Designing a minibinder for a snail globin

The target is a globin from Candidula unifasciata, possibly one domain of the full protein.

Target sequence: MGCGGSKKPAQPKVYDPTPDPITGLTEKDREMIVDSWKIIGSRSAIKQNALEFFLMLFAAYPYVQNYFGIFKNKQLSELRTSPKMRVHAASVFYYINSYVENIEDTETFMGLAEKMAVAHIARGITVEEFEKVRIVYVKFLPTVLGNKCTPSLEAAWDKLLKTQNAVFIMLAEEGSSDGDGSGGAESGSG

Starting binder sequence: MRKILIDLFFELAYTIRLIKLLEEQGSSGENEKKKKFLEGIREALKEFFEENGFDYEKYFKYVF

Predicted structure:
């Protein structure tokens, strides 16, 4: 009595512990990321989740908002209802979606990370901004996933974003390695 | 040429990860042979980077 469970085939999945050559993600890491993205990046939720992420980012690191001329000096309450903020935020999460869609295609992932880096280096954005994005994204996960957000899931996403940032800094420093290290005065041009 | 150095950096990181994985699986004659082979590759990559003036160690914090 009370034995209502059906007898299924052996339940424990044996995961391949081999890390991906670029991201270092194991099979288990990739599965957790893909499964979490079904919630975070679902068609019905991706735009609102992206908006909430950017509001959290700007609240935690207000100076980051200054890189967006059309959003500079806007109140967060104003950005919450801004159609342009929603579109921009969504475009960023669609790019993250491309990482998830290609999480097992190492060469495509590398290419996507390189394109992201090149686009932002040209605008004077540094790895420090991307490191703050990484920190905030990991803190953002439980606000969407609740009890489904485990420390292992956080570590898997952190590893993915660290890899993106490794590509960024190596490209940025290789572009500046020709002895351009002493030129930068912070310009207060007004 | 710079792209080649970045690609080889990830090869170095991968090699180091594989060595650690073998260490986690425990000592066996087969694992020690594989580990010694990978250690040889690791040192060859480090030597190549040093000969080319690429400071690979400063990027380890982003992959480890």
């Amino acid at each position: 009595m009370g034995c209502g469970g059906s007898k299924k085939p052996a339940q424990p999945k044996v995961y391949d512990p081999t890390p991906d050559p670029i991201t270092g993600l194991t099979e288990k890491d990739r599965e957790m990321i893909v499964d979490s993205w079904k919630i975070i990046g679902s068609r019905s939720a991706i735009k609102q989740n992206a908006l909430e992420f950017f509001l959290m980012l700007f609240a935690a690191y207000p100076y980051v908002q200054n890189y967006f001329g059309i959003f500079k000096n806007k109140q967060l309450s104003e950005l919450r209802t801004s159609p342009k903020m929603r579109v921009h935020a969504a475009s960023v999460f669609y790019y993250i979606n491309s990482y998830v869609e290609n999480i097992e295609d190492t060469e495509t992932f590398m290419g996507l990370a390189e394109k992201m880096a090149v686009a932002h280096i040209a605008r004077g954005i540094t790895v420090e901004e991307f490191e703050k994005v990484r920190i905030v994204y990991v803190k953002f996960l439980p606000t969407v996933l609740g009890n489904k957000c485990t420390p292992s899931l956080e570590a898997a996403w952190d590893k993915l974003l660290k890899t993106q940032n490794a590509v960024f800094i190596m490209l940025a420093e290789e572009g500046s390695s020709d002895g351009d290290g002493s030129g930068g005065a912070e310009s207060g041009s007004g | 040429m710079r792209k080649i150095l970045i690609d080889l950096f990830f090869e170095l990181a991968y090699t180091i990860r594989l060595i650690k994985l073998l260490e986690e699986q425990g000592s066996s004659g087969e694992n020690e042979k594989k580990k010694k082979f990978l250690e040889g590759i690791r040192e060859a990559l480090k030597e190549f980077f040093e000969e080319n003036g690429f400071d690979y160690e400063k990027y380890f914090k982003y992959v480890f």

Every structure and binding effect described here is computed, not measured.

The starting binder serves as the current lead. Is a design with R2V and L18V predicted to strengthen or weaken binding to the target?

Result: Predicted to weaken it. Both replacements sit in the binder's first helix. R2 rests against target E174, and V2 touches E174, G175 and D178, while V18 keeps the contact L18 makes with target P19. Binder Y59 also lets go of target E173 and hydrogen-bonds to E174. These contacts give no clear reason for the setback, and the starting binder stays in front.

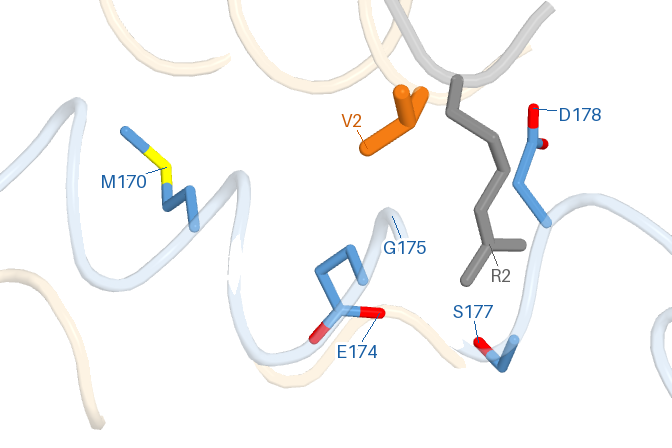
R2V beside target E174, G175 and D178, with the old side chain gray, the new one orange and target residues blue. These views use one predicted model apiece and draw its polar contacts as dashes; only those that persist from model to model count as bonds in the text.

For predicted binding, is the design with F10Y and R17Y an upgrade or a downgrade?

Result: A downgrade. F10, in the first helix, nestles among target I22, M110, T163, V167 and M170, a largely nonpolar patch. The variant docks differently, with Y10 touching only I22 and T106. Farther along the helix, R17 lies against target P19 and G24, whereas Y17 meets T18 and P21. The patch may have no room for tyrosine's polar hydroxyl, though either replacement could cause the move.

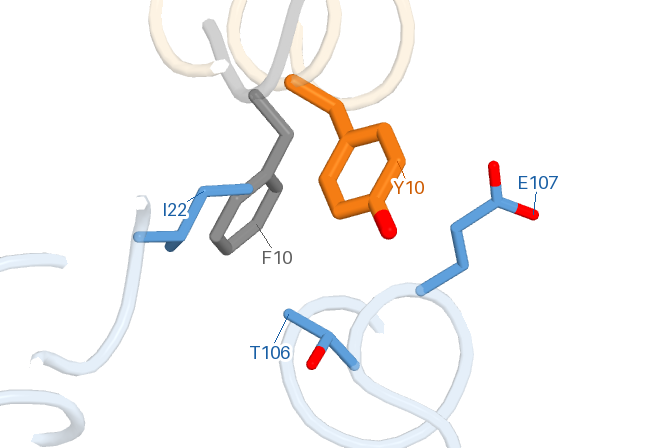
F10Y with target I22, T106 and E107, the old binder superimposed on the new pose.

What do R2L and Y59I do to the predicted interaction with the target?

Result: They loosen it greatly, and the binder cannot be placed with confidence. In the lead, R2 touches target E174, while Y59 in the third helix covers I169 and M170 and hydrogen-bonds to E173. Isoleucine has neither the ring nor the hydroxyl, a plausible cause, but R2L may contribute.

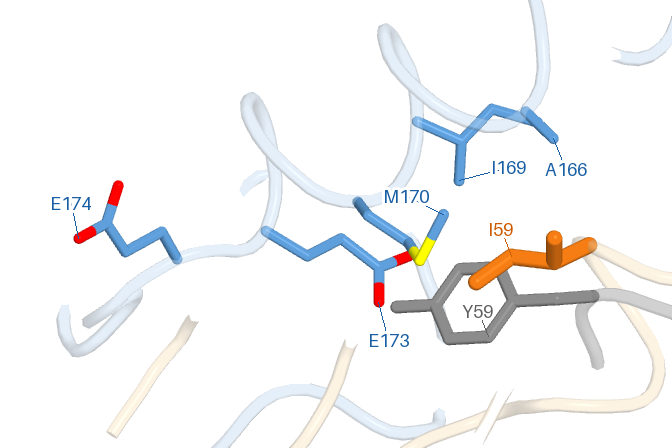
Y59I near target I169, M170, E173 and E174.

Is predicted binding preserved, improved or reduced following F9L and Y59K?

Result: Sharply reduced, with no reliable docking arrangement. F9 in the first helix and Y59 in the third both lean on target M170. Leucine is smaller than phenylalanine, and lysine is flexible and charged, so together they probably strip away the aromatic cover over this methionine. Whatever attraction K59 might offer target E173 does not rescue the design.

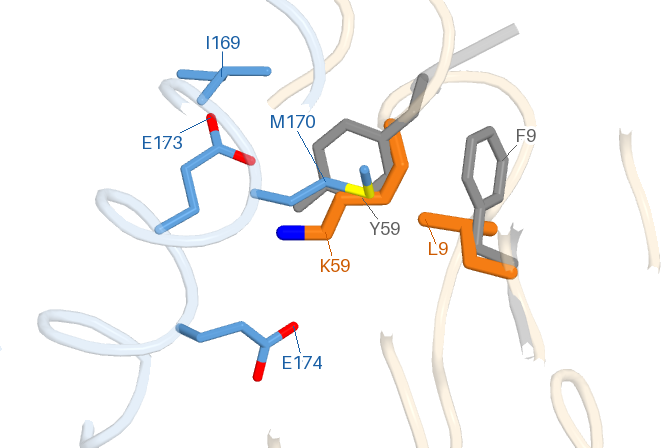
Y59K and F9L with target I169, M170, E173 and E174, the variant overlaid on the earlier design's pose.

True or false: with L18R and K58L, the binder is no longer predicted to bind as well as the current lead?

Result: True, it is expected to bind far less well, and its position becomes uncertain. L18 makes a nonpolar contact with target P19, and K58, in the third helix, forms a salt bridge with target E173. The replacements put a charge where a hydrophobic side chain sat and remove a charge that had a partner. Either mismatch could account for the loss.

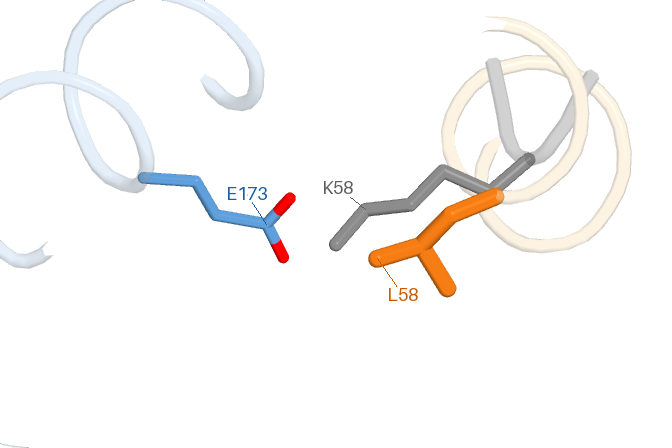
K58L and target E173, with the variant superimposed on the earlier design's pose.

Is the L21Y design predicted to strengthen or weaken binding?

Result: Predicted to weaken it greatly, leaving no trustworthy pose. L21, late in the first helix, touches P17 in a loop near the target's N-terminus. This replacement comes alone, so even a modest contact position evidently matters. A tyrosine ring may be too bulky or rigid for the space that leucine fills.

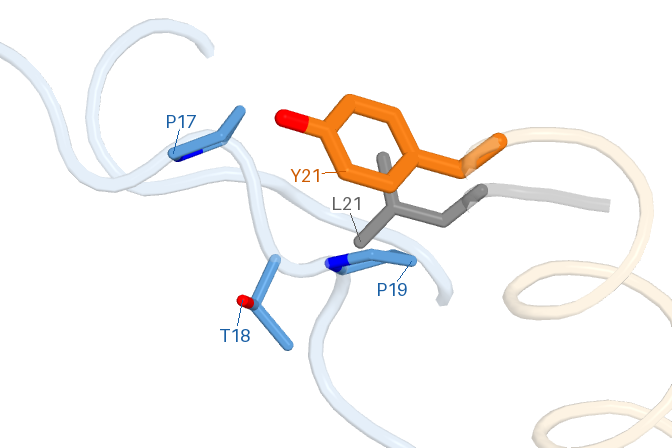
L21Y next to target P17, T18 and P19.

Is the design with K3R and Y62R an upgrade or a downgrade for predicted binding?

Result: A large downgrade, with the binder's placement unresolved. K3, in the first helix, forms a salt bridge with target E114, and arginine keeps the necessary charge. Y62, in the third helix, spreads across target V127, E131, N165, A166 and I169. Exchanging that broad ring for a charged chain is the more drastic step and the likelier cause, though this pair alone cannot show it.

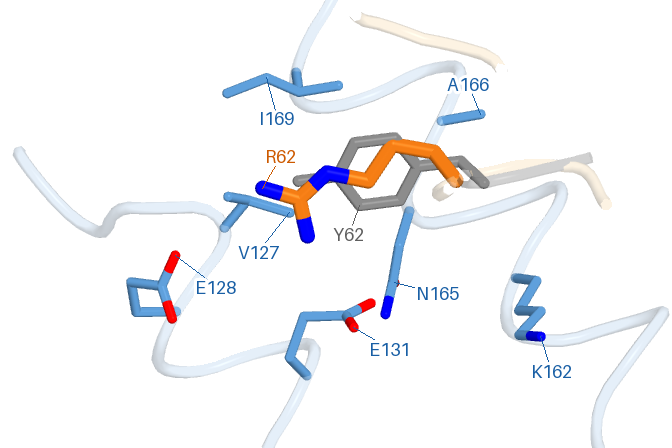
Y62R among target V127, E131, N165, A166 and I169.

What does R17E do to the predicted interaction?

Result: It loosens it severely, and no dependable pose remains. R17 lies along the target loop at P19 and G24. Glutamate is shorter and reverses the charge beside a loop that carries the acidic D20. Lost reach and charge repulsion are both reasonable explanations, although R17 has no modelled salt bridge to lose.

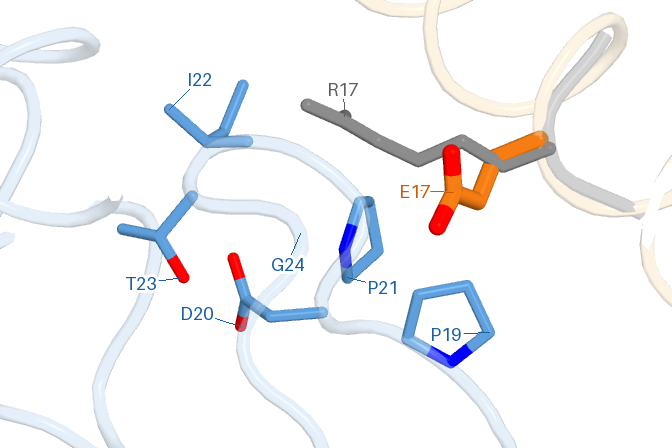
R17E beside the target loop from P19 to G24, with the variant overlaid on the earlier design's pose.

Is predicted binding preserved, improved or reduced following K3R alone?

Result: Improved. R3 keeps the salt bridge that K3 makes with target E114 and also presses against that residue. Arginine's broad, flat guanidinium group probably gives a closer fit to the glutamate. This also points to Y62R as the harmful partner in the earlier pair. K3R is carried forward in the new lead.

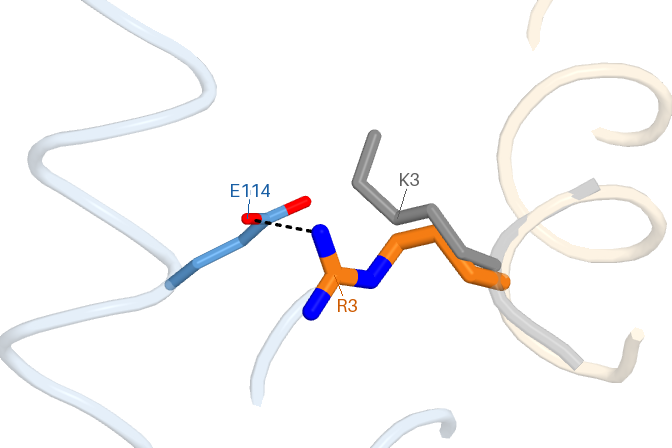
K3R facing target E114.

True or false: with R2W and Y14W, predicted binding falls short of the current lead's?

Result: True, and by a wide margin, with no convincing placement on the target. R2 touches target E174, and Y14, midway along the first helix, lies against target P19 and P21. Aromatic rings often sit well on prolines, but tryptophan's double ring may crowd either site. The design does not reveal which.

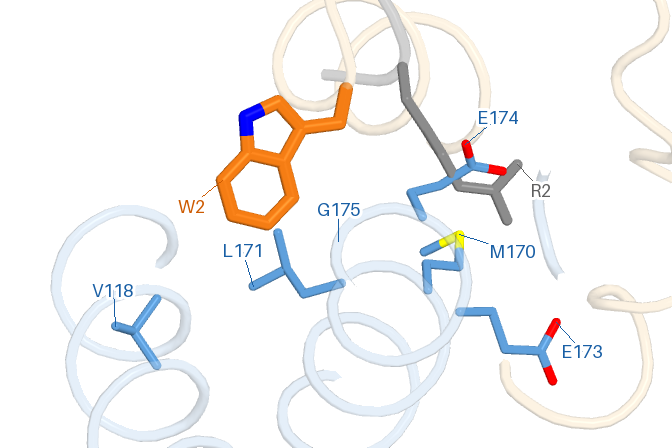
R2W near target M170, L171, E174 and G175.

Is the design with Y14H and K46I predicted to strengthen or weaken binding?

Result: Predicted to strengthen it. H14 keeps the contacts of Y14 with target P19 and P21, using a smaller ring. Position 46, in the second helix, has no lasting contact with the target as either lysine or isoleucine. The contacts therefore do not explain the gain, which might come from a neater fit at the prolines or from an effect within the binder. Both replacements join the lead.

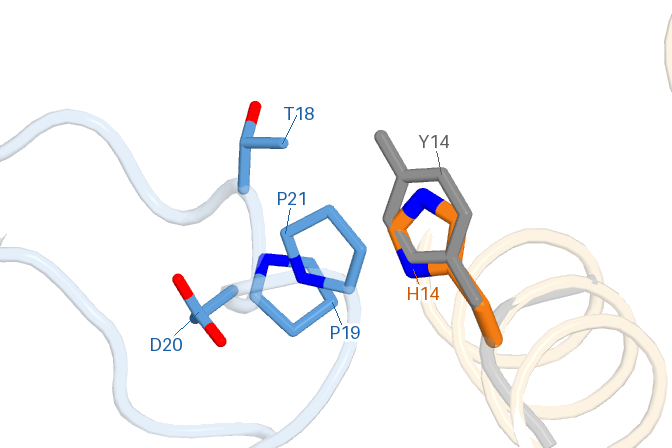
Y14H alongside target P19, D20 and P21.

For predicted binding, are R2E and K61W an upgrade or a downgrade?

Result: A large downgrade. Unlike R2, E2 only grazes target E174, and it brings a negative charge toward an acidic residue. Near the binder's C-terminus, K61 scarcely reaches target K162, while W61 rests on E131 and K162 and makes a backbone hydrogen bond to K162. Binder Y62, however, loses its contact with E131. Repulsion at position 2 or disturbance of Y62 may outweigh the additions, so new contacts alone are no guarantee of progress.

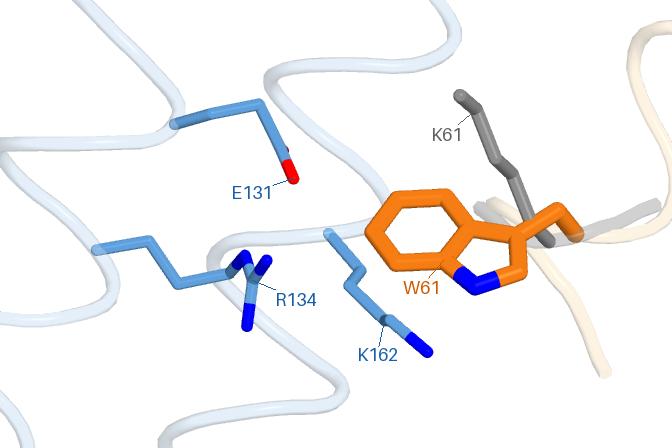
K61W with target E131, R134 and K162.

What do R2I and D7M do to the predicted interaction?

Result: They tighten it. I2 keeps the contact with target E174 and adds L171. D7, which sat near the like-charged target E114 in the starting design, only brushes M110 in the lead, whereas M7 settles against I22 and M110. Both replacements plausibly extend the first helix's hydrophobic face, and neither can take sole credit. Binder F54 now meets E174, and Y59 moves its hydrogen bond from E173 to E174. Both replacements are kept.

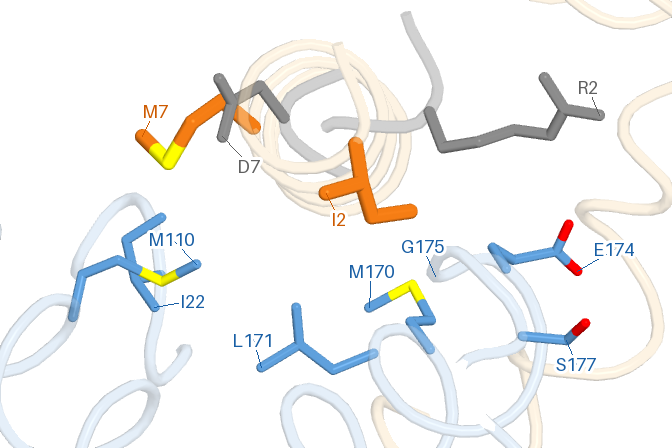
R2I and D7M with target I22, M110, L171 and E174.

Is predicted binding preserved, improved or reduced following F54Y and Y59L?

Result: Reduced. F54, in the loop before the third helix, rests on target E174, but Y54 merely skims M170 and E173. L59 holds on to M170 while giving up the contacts of Y59 with I169 and E174, including the hydrogen bond. Every design that replaces Y59 has fared worse, which suggests its ring and hydroxyl are useful, though each carries a second replacement.

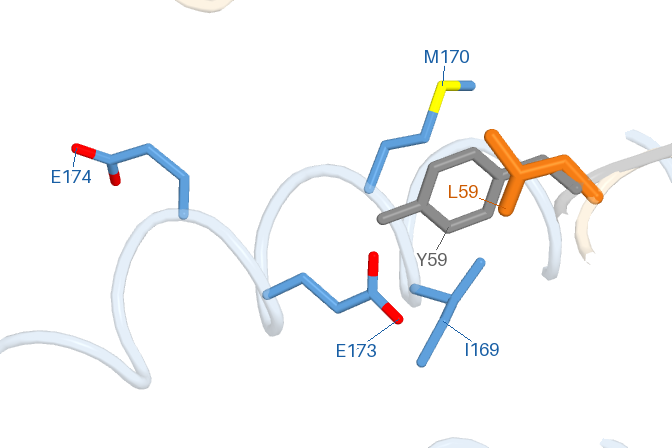
Y59L against target I169, M170, E173 and E174.

True or false: with R3Y and Q25V, the binder is no longer predicted to bind as well as the current lead?

Result: True, it is expected to bind less well. Y3 touches target E114 and L171 but cannot form the salt bridge of R3, and binder I2 loses L171. At the far end of the first helix, Q25 has only a faint contact with target P17, and V25 has no consistent one. The missing charge pair is the likeliest explanation, since both lysine and arginine supply it.

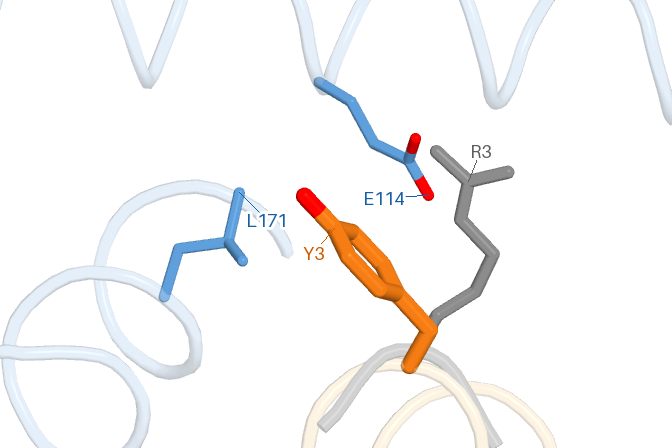
R3Y beside target E114 and L171.

Is the design with R17K and F54Y predicted to strengthen or weaken binding?

Result: Predicted to weaken it. K17 keeps the positive charge and the contact with target P19 but no longer reaches G24. Y54 makes only glancing contact with target E174, where F54 sits firmly. Either loss could matter. Together with the glutamate and tyrosine variants, this suggests that position 17 benefits from arginine's length and shape, beyond its charge.

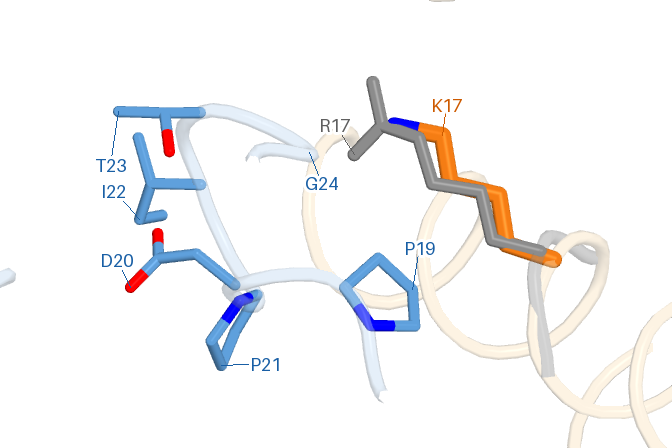
R17K along the target loop from P19 to G24.

Is the design with I2E and F10L an upgrade or a downgrade for predicted binding?

Result: A large downgrade, and the binder shifts on the target. E2 loses target L171 and hardly meets E174. F10 contacts target I22, M110, T163, A166, V167 and M170, and of these L10 retains only I22. Binder H14 and R17 lose P19, and R17 also loses G24. New contacts from R3 to target M110 and I6 to V167, plus a backbone hydrogen bond from E11 to P21, do not compensate. Leucine probably underfills the patch, and glutamate again seems ill suited to position 2.

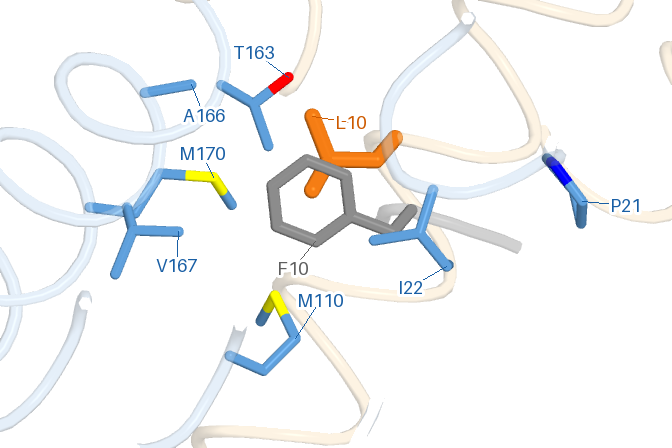
F10L amid target I22, M110, T163, A166, V167 and M170.

The best design overall carries R2I, K3R, D7M, Y14H and K46I. It is predicted to bind far better than the starting binder, and its interface is modelled with confidence.

Final binder sequence: MIRILIMLFFELAHTIRLIKLLEEQGSSGENEKKKKFLEGIREALIEFFEENGFDYEKYFKYVF

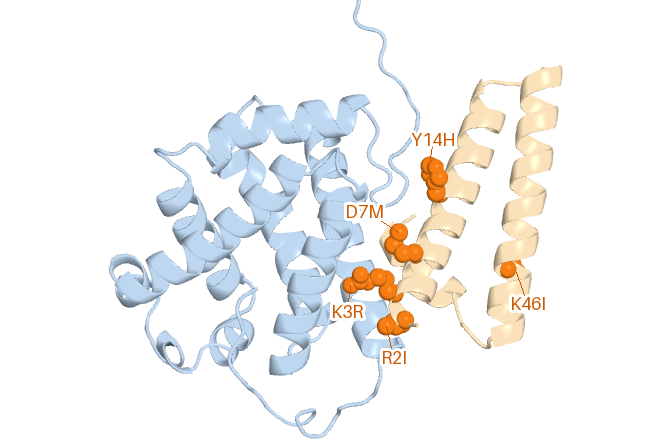
The whole final complex, with the target pale blue, the binder pale orange and side chains that differ from the start as orange spheres.

The predictions favor a hydrophobic face on the binder's first helix, covering target I22, M110, V167, M170 and L171. Phenylalanine at position 10 is its center, supported by I2, I6, M7 and F9. At its edge, target E114 is best served by arginine at position 3. The target's proline-rich loop suits a compact ring at 14, arginine at 17 and leucines at 18 and 21. Around the third helix, the predictions favor F54 against target E174, a positive K58 for E173, and tyrosines at 59 and 62 over the surface around I169.

The clearest things to avoid are glutamate at 17 and tyrosine at 21, each tested alone, followed by arginine at 62. Paired replacements also argue, less directly, against glutamate at 2, replacing F10 or Y59, adding a hydroxyl to F54, and giving up the salt bridges to target E114 and E173.